Mutating an antibody Fv against a DUF4325 domain

The binder covers a mostly helical surface of a DUF4325 domain-containing protein from Cyclobacteriaceae, where nonpolar side chains lie among charged and polar ones. All structures and binding effects here are model predictions and should not be taken as experimental findings.

Target sequence: MLIRVAHIVKETFTNQAGHDFYLHLKEVLKKGETIEVSFKDASAPSSSFLNSSFGALIEEIGLQEFLSLVKPRELTPTQAQMLKYYIQGFKSDSTKH

Starting Fv: VH: QVQLVQSGGEVKKPGASVKVSCKASGYTSIFGPPSWVRQAPGQGLEWMGWINMFFEIPNYEQKFQGRVTMTTDTSTGTAYMELRSLTSDDTAVYYCAREYDDSGDGPARYFEEVWGQGTTVTVSS VL: DIQLTQSPDSLAVSLGERATINCKSSQSLLNRVIGKNRLAWYQQKPGQPPKLLIYWESTRASGVPDRFSGSGSGTDFTLTISSLQAEDVAVYYCQQMGKNRKTFGGGTKVDIK

Structure prediction before any mutation:
């Protein structure tokens, strides 16, 4: 299922927007489908947004399940690098659980 | 129907390395994260690890940490597994496996639905 | 880490009779977001790669005959072949996807007789 960040939230800078996106992701995942997440027309997400969205989901389901279910799409090279760097940080954090 | 085609069998000496390839027949857009599984003669299946292609996050079974490197070439749709410092205990059939049709249609499937034919690696002096 | 224990190691069953294979996990396999257990069953015939039979505990893979069914209670899981056929002679493996690993059970060999 394809989800566009820009269609779900008005901005990508705040914890509240991240939490709103997180809630939407969970509703789709309850249907048992993989999610393609498009960043087309979205601003570069802040760490606040990512912590409350993808970070919260990873804390709940674990990194390996997240990687199997969530497929980033339509990122600029800069957005892809930022997101890759952010998610790679969970390798050390996920080993504590 | 998509198939995974692996490189041919190899005979290696102890201490050498082996690099096994695994290519999907058909369109390259079906390249979900590859997993590698081996089976020693008369033994069960042993999971070795996998690599997420977008995030470049490998996850190796602990016994292979430091000896294994899993990579992909997205331009050709080929996955690779390299095992170094071989011993006779590494004699096995090596399989690649992937989730089939990872386009986001239907239920989440992160179990191995498509398997390669296997690559026999024999380590002998 | 999650351990899977299969039983029995081998099983001989007459044609048309029920075969039952058990797999026990050392920990819960429940995915709390999806609400399903992360357990699969594979069939492997001599000289062939494994073939997926069942995933998410009880969902049959495409093309798998109705005589194959998966079930479970807690951490105990069962593969049932309701009426064994000659082509079902194989080794059967359970598999789980944990936080860091995709562990296989030790296998159960099913023969006719």
């Amino acid at each position: 299922m394809l989800i566009r960040v820009a269609h779900i939230v008005k901005e990508t800078f705040t914890n509240q927007a991240g939490h709103d996106f997180y809630l939407h992701l969970k509703e789709v995942l309850k249907k048992g489908e993989t999610i393609e997440v498009s960043f087309k027309d979205a601003s570069a997400p802040s760490s606040s947004f990512l912590n409350s969205s993808f970070g919260a989901l990873i804390e709940e389901i674990g990194l390996q399940e997240f990687l199997s279910l969530v497929k980033p799409r339509e990122l600029t090279p800069t957005q892809a690098q930022m997101l890759k760097y952010y998610i790679q940080g969970f390798k050390s954090d996920s080993t504590k659980h | 129907q998509v198939q995974l085609v692996q490189s041919g069998g190899e005979v290696k000496k102890p201490g050498a390395s082996v690099k096994v390839s695994c290519k999907a027949s058909g369109y390259t857009s079906i390249f979900g994260p590859p997993s590698w599984v081996r089976q020693a003669p008369g033994q069960g299946l042993e999971w070795m690890g996998w690599i997420n292609m977008f995030f470049e996050i490998p996850n190796y079974e602990q016994k292979f940490q430091g000896r294994v490197t899993m990579t992909t070439d997205t331009s050709t749709g080929t996955a690779y597994m390299e095992l170094r410092s071989l011993t006779s205990d590494d004699t096995a059939v090596y399989y690649c496996a992937r989730e089939y049709d990872d386009s986001g249609d239907g239920p989440a499937r992160y179990f191995e639905e498509v398997w390669g034919q296997g690559t026999t690696v024999t380590v002998s002096s | 880490d999650i351990q899977l224990t299969q039983s029995p190691d081998s099983l001989a069953v007459s044609l048309g009779e029920r075969a039952t294979i058990n797999c026990k996990s050392s920990q819960s396999l429940l995915n709390r977001v999806i609400g399903k257990n992360r357990l699969a069953w594979y069939q492997q015939k001599p000289g062939q790669p494994p073939k997926l039979l069942i995933y998410w505990e009880s969902t049959r893979a495409s093309g798998v005959p109705d005589r194959f069914s998966g079930s479970g209670s807690g951490t105990d899981f069962t593969l049932t072949i309701s009426s064994l056929q000659a082509e079902d002679v194989a080794v059967y493996y359970c598999q789980q996807m944990g936080k860091n690993r995709k562990t296989f059970g030790g296998g159960t060999k099913v023969d006719i007789k």

HC and LC mark the binder's heavy and light chains, and residues without a prefix belong to the target. Numbering runs sequentially along each chain. Each variant is made from the working design, the best so far, and compared with it.

1. Do HC Tyr110→Leu and LC Lys99→Arg improve predicted binding? Yes, and both carry forward. In CDR-H3, leucine gives up tyrosine's hydrogen bond to Glu65 but still lies against Glu65, Ser68 and Leu69, so that bond appears dispensable. In CDR-L3, lysine only grazes Gln64, whereas arginine meets Gly62 and makes a backbone-to-backbone hydrogen bond with Gln64. Either mutation could account for the gain.

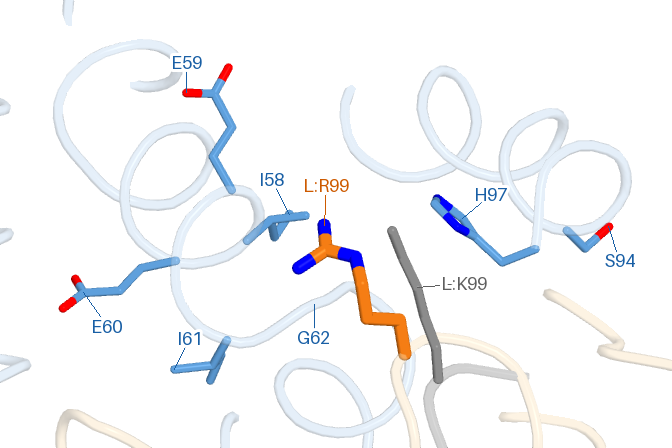
LC Lys99→Arg near target residues Ile58 through Gly62, with the old side chain gray, the new one orange and the target's residues blue. Here and below, any dashes link polar atoms that lie close in one sampled model; a bond that most other predictions lack is treated as absent in the text.

2. Is HC Phe31→Gln with HC Phe55→Tyr a gain or a loss? A predicted gain, and both join the working design. HC Phe31 in CDR-H1 has no stable contact, while glutamine's polar amide suits hydrogen bonding to Arg73 and the Pro72 backbone. HC Tyr55 in CDR-H2 loses Pro72 but keeps a ring against Leu67, Leu83, Lys84 and Ile87. The new bonds may help, though neither mutation is tested alone.

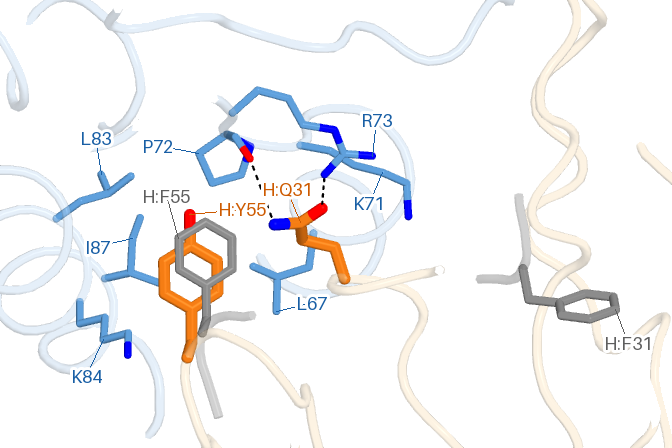
HC Phe55→Tyr and HC Phe31→Gln with Leu67, Pro72, Arg73, Leu83, Lys84 and Ile87.

3. Do HC Asn59→Ser and HC Leu110→Arg reduce predicted affinity? Yes, sharply. HC Asn59 only brushes Gln64, while HC Leu110 covers Glu65, Ser68 and Leu69. A long, charged side chain may fit that partly nonpolar spot poorly, but the variant cannot be placed reliably, so its contacts are unknown.

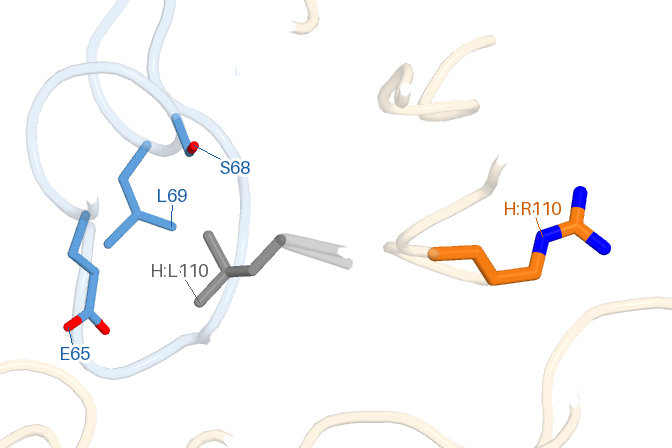
HC Leu110→Arg, overlaid on the earlier design's pose, beside Glu65, Ser68 and Leu69.

4. Does the version with HC Ala108→Ser and LC Met97→Ile bind better in the model? No, far worse. HC Ala108 touches Glu33 and shares a backbone hydrogen bond with Gly32; serine trades these for contact with Thr34. Flexible LC Met97 lies along Gln64 and Glu65, whereas the shorter, branched isoleucine scarcely reaches Gln64. Either loss could matter.

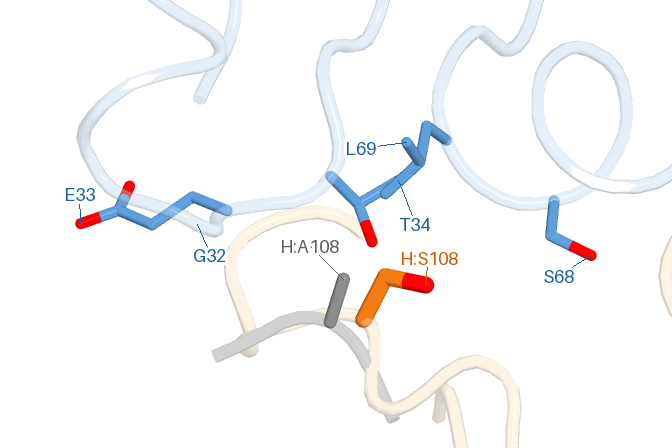
HC Ala108→Ser near Gly32, Glu33 and Thr34.

5. Is LC Arg99→Trp a gain or a loss? Seemingly neither: predicted binding is about level, and arginine stays. Arginine here only skims the stretch from Ile58 to Gln64. The broad indole meets Ile58, Glu59, Gly62, Leu63, Phe90, Ser94 and His97, and the residue forms backbone hydrogen bonds with Leu63 and Gln64. HC Tyr55 meanwhile loses its backbone bond to Gln88, perhaps offsetting the added contact.

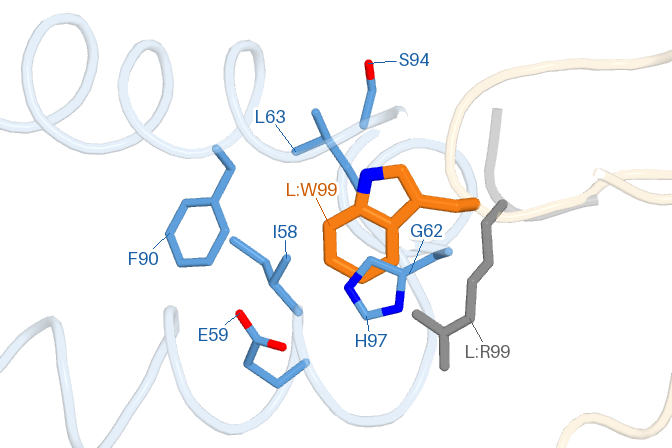
LC Arg99→Trp among Ile58, Glu59, Gly62, Leu63, Phe90, Ser94 and His97.

6. Do HC Gln31→Phe, HC Phe54→Trp and LC Gly98→Ile lower predicted affinity? Yes, greatly, and no dependable binding position emerges. Restoring HC Phe31 removes the amide that bonds to Pro72 and Arg73, though earlier designs tolerate that ring. Tryptophan may overfill the space HC Phe54 occupies among Pro72, Leu75, Ala80 and Lys84, and isoleucine may crowd CDR-L3 beside Gln64. These effects cannot be separated.

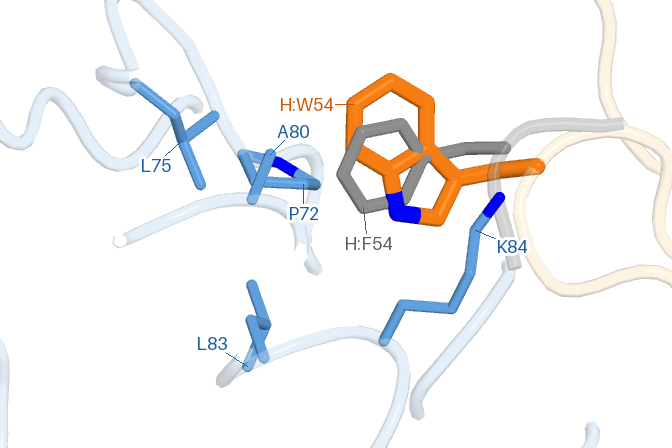
HC Phe54→Trp beside Pro72, Leu75, Ala80, Leu83 and Lys84.

7. Do HC Tyr55→Pro and LC Arg38→Tyr improve modelled binding? No, it falls steeply, leaving the variant's placement uncertain. Proline removes the aromatic ring from the patch around Leu67, Leu83 and Ile87 and constrains a backbone that bonds to Gln88. Uncharged tyrosine cannot replace the salt bridge from LC Arg38 to Glu65. Both are plausible causes.

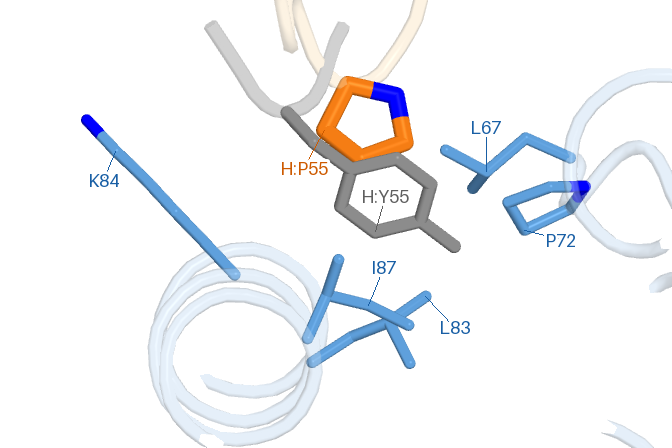
HC Tyr55→Pro beside Leu67, Pro72, Leu83, Lys84 and Ile87.

8. Is LC Val33→Ile a gain or a loss? A computed gain, and it enters the working design. In CDR-L1, valine touches Leu29, Glu60 and Ile61. Isoleucine lets go of Ile61, keeps the others and reaches Lys26 and Lys30. Lysine side chains have long hydrocarbon stems, so the extra carbon probably buries more nonpolar surface along this helix.

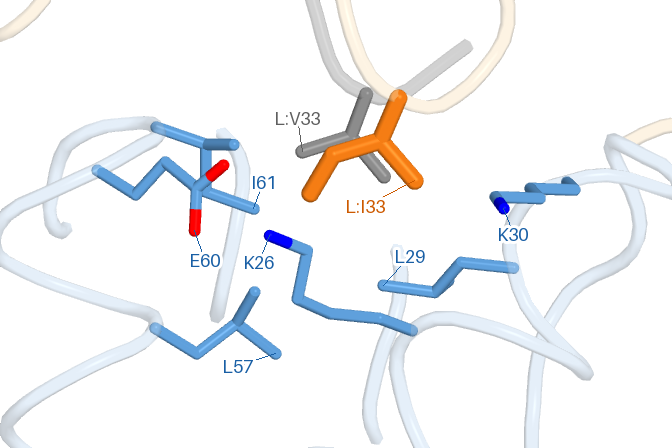
LC Val33→Ile with Lys26, Leu29, Lys30, Leu57, Glu60 and Ile61.

9. Do HC Tyr55→Arg and LC Asn100→Ala reduce expected affinity? Yes, by a wide margin, and the model finds no convincing arrangement. LC Asn100 has only marginal contact with Gln64. HC Tyr55 is the likelier source of the loss, since arginine would bring positive charge to a largely nonpolar patch bordered by Lys84, but the pairing leaves this unproven.

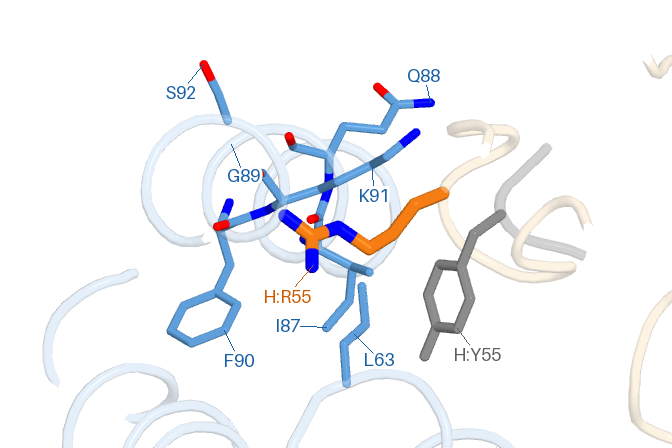
HC Tyr55→Arg, overlaid on the earlier design's pose, with Leu63 and Ile87 through Ser92.

10. Do HC Ile57→Leu, HC Ser103→Asn and HC Leu110→Arg improve predicted binding? No, it declines. HC Leu57 keeps Ile87 and Gln88 but loses Lys91, and HC Asn103, like serine, stays at the fringe near Glu36. HC Arg110 retains leucine's contacts with Glu65 and Leu69, adds Ser68 and forms a salt bridge with Glu65. Arginine can therefore fit here, but its new charge pair is not enough to lift this combination.

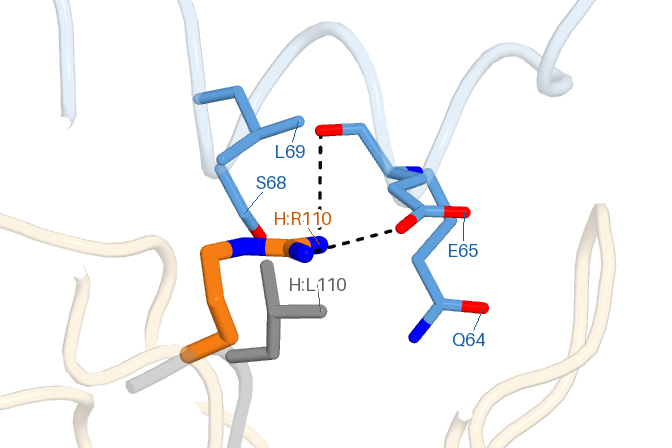
HC Leu110→Arg beside Gln64, Glu65, Ser68 and Leu69.

11. Is HC Ser103→Arg a gain or a loss? A wash in the model, so serine remains. Serine lies loosely near Glu36 and Arg73, and arginine just as loosely near Met1, Thr34 and Glu36. No salt bridge forms, which suggests that this part of CDR-H3 is too peripheral to contribute much.

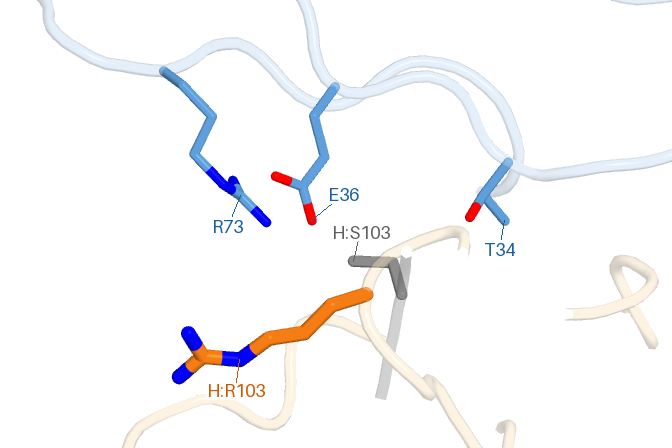
HC Ser103→Arg near Thr34, Glu36 and Arg73.

12. Do HC Gly104→Pro and LC Asn31→His reduce predicted affinity? Yes, they do. HC Pro104 makes a backbone hydrogen bond with Met1, which glycine only grazes. However, LC His31 loses asparagine's hydrogen bond to Glu65, and HC Leu110 also parts from Glu65. The weaker hold on that glutamate may outweigh the new bond.

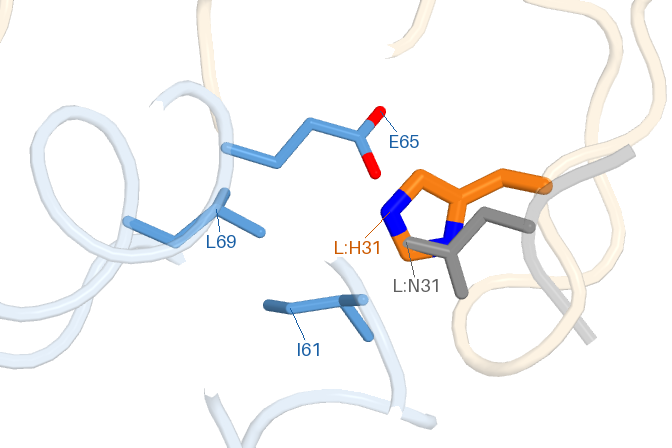
LC Asn31→His near Ile61, Glu65 and Leu69.

13. Does HC Leu110→Pro improve computed binding? No, it drops severely. Leucine rests against Glu65 and Leu69, while proline has no lasting contact. The bonds from HC Glu99 to Ser68 and from HC Ala108 to Gly32 also disappear, and new contacts, including a salt bridge from HC Glu99 to Lys71, do not compensate. Proline's rigid backbone probably reshapes CDR-H3.

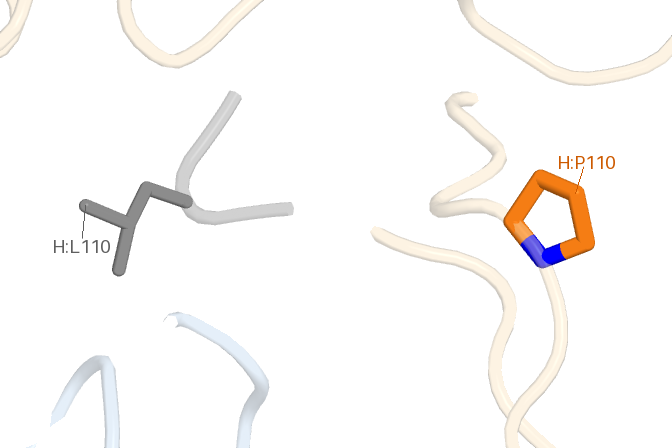
HC Leu110→Pro, with the old binder overlaid on the new pose and no target residue close enough to draw.

14. Is LC Asn31→His with LC Lys102→Arg a gain or a loss? A predicted loss. This time histidine keeps the hydrogen bond to Glu65. LC Lys102 lies against Gln64, but arginine leaves it and merely brushes Ser68. LC Arg101 also loses its backbone bond to Gln64, and HC Glu99 its bond to Ser68. A disturbed fit around Gln64 may be responsible, though histidine could share the blame.

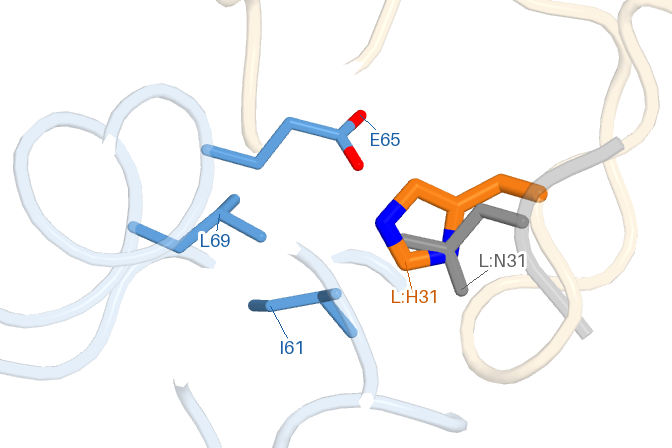
LC Asn31→His beside Ile61, Glu65 and Leu69.

15. Do HC Asp105→Gly and HC Pro107→Leu reduce predicted affinity? No, they raise it, and both are kept. HC Leu107 settles against Gly32, which proline hardly reaches. HC Asp105 has no stable partner, and glycine removes its negative charge while edging toward acidic Glu33. LC Gly98 also gains a backbone bond to Gln64. A more flexible, less acidic CDR-H3 may fit this target loop better.

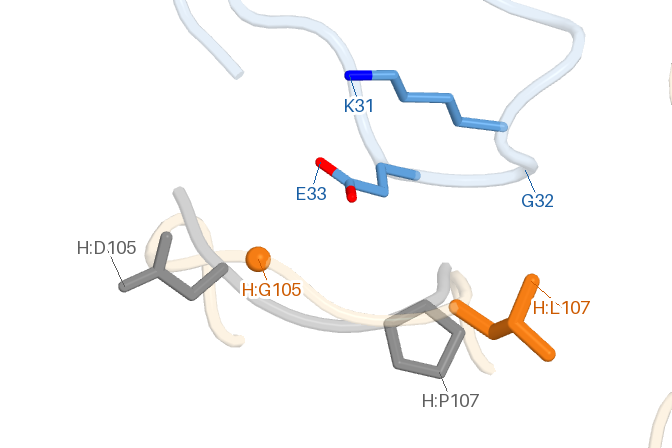
HC Pro107→Leu and HC Asp105→Gly near Lys31, Gly32 and Glu33.

16. Do HC Pro34→Val, HC Asn52→His and HC Gly104→Pro improve modelled binding? Yes, and all three carry forward. Histidine touches Leu67 as asparagine does, and the other two positions have no consistent contact before or after. Elsewhere, HC Glu56 gains a salt bridge with Lys84 and LC Ile34 meets Leu69, while LC Arg99 leaves Gly62. The mutated residues' own contacts do not explain the gain, which may come from loop shape.

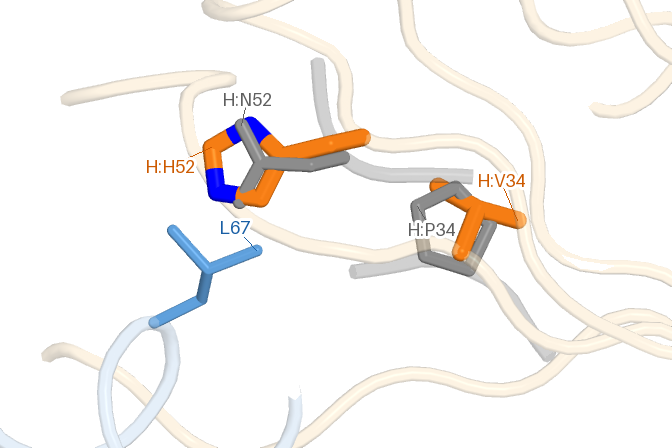
HC Asn52→His and HC Pro34→Val, with Leu67 drawn.

17. Is HC Glu99→Tyr with LC Ile33→Arg a gain or a loss? A large predicted loss. Tyrosine forfeits glutamate's hydrogen bond to Ser68. LC Arg33 keeps Leu29 and forms a salt bridge with Glu65, but abandons Lys26, Lys30 and Glu60. HC Leu107, HC Ala108 and HC Leu110 lose contacts too, suggesting a wider disruption that the salt bridge cannot repay.

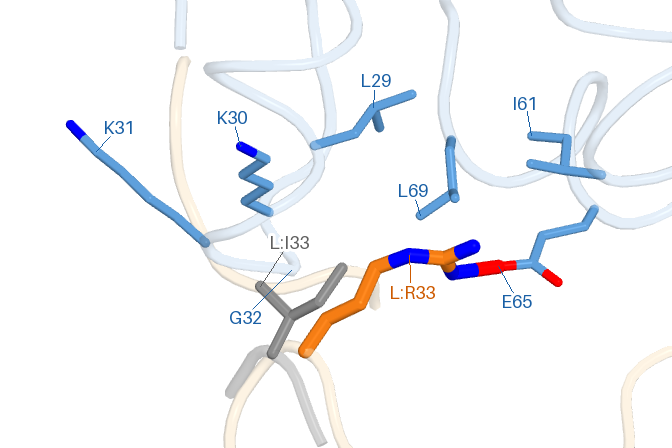
LC Ile33→Arg, with the old binder overlaid on the new pose, near Leu29 through Gly32, Ile61, Glu65 and Leu69.

The best design overall is variant 16, which is predicted to bind far better than the start and has a confidently modelled interface.

Final Fv: VH: QVQLVQSGGEVKKPGASVKVSCKASGYTSIQGPVSWVRQAPGQGLEWMGWIHMFYEIPNYEQKFQGRVTMTTDTSTGTAYMELRSLTSDDTAVYYCAREYDDSPGGLARLFEEVWGQGTTVTVSS VL: DIQLTQSPDSLAVSLGERATINCKSSQSLLNRIIGKNRLAWYQQKPGQPPKLLIYWESTRASGVPDRFSGSGSGTDFTLTISSLQAEDVAVYYCQQMGRNRKTFGGGTKVDIK

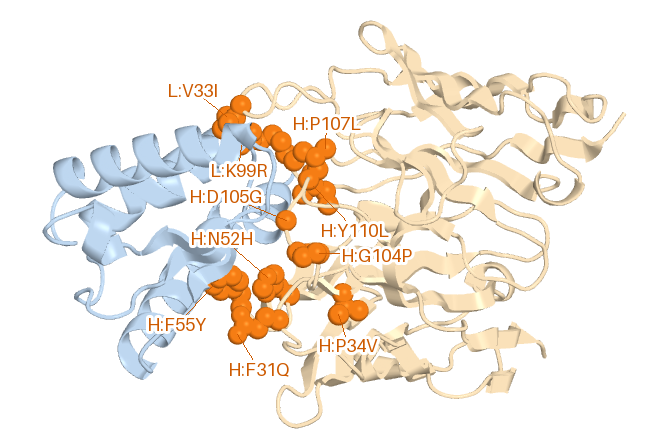
The whole final complex, with the target pale blue, the binder pale orange and side chains that differ from the start as orange spheres.

The predictions favor a binder that holds Gln64 and Glu65 with well-placed polar groups. HC Trp50 and the CDR-L3 backbone hydrogen-bond to Gln64, with LC Met97 and LC Lys102 alongside, while LC Asn31 and positively charged LC Arg38 engage Glu65. HC Glu99 bonds to Ser68, and HC Glu56 pairs with Lys84.

Around these, the modelled target prefers aromatic rings at HC positions 54 and 55, over Leu67, Leu75, Ala80, Leu83 and Ile87. It favors aliphatic side chains at LC position 33 by Leu29, HC position 110 by Leu69, and HC positions 107 and 108 by the Gly32 loop.

The clearest thing to avoid is proline at HC position 110. Replacing the ring at HC position 55, enlarging HC Phe54 and introducing LC His31 also look unfavorable, though each is seen only alongside other mutations. Extra bulk at LC position 99, positive charge at HC position 103 and variants with added salt bridges to Glu65 bring no predicted benefit.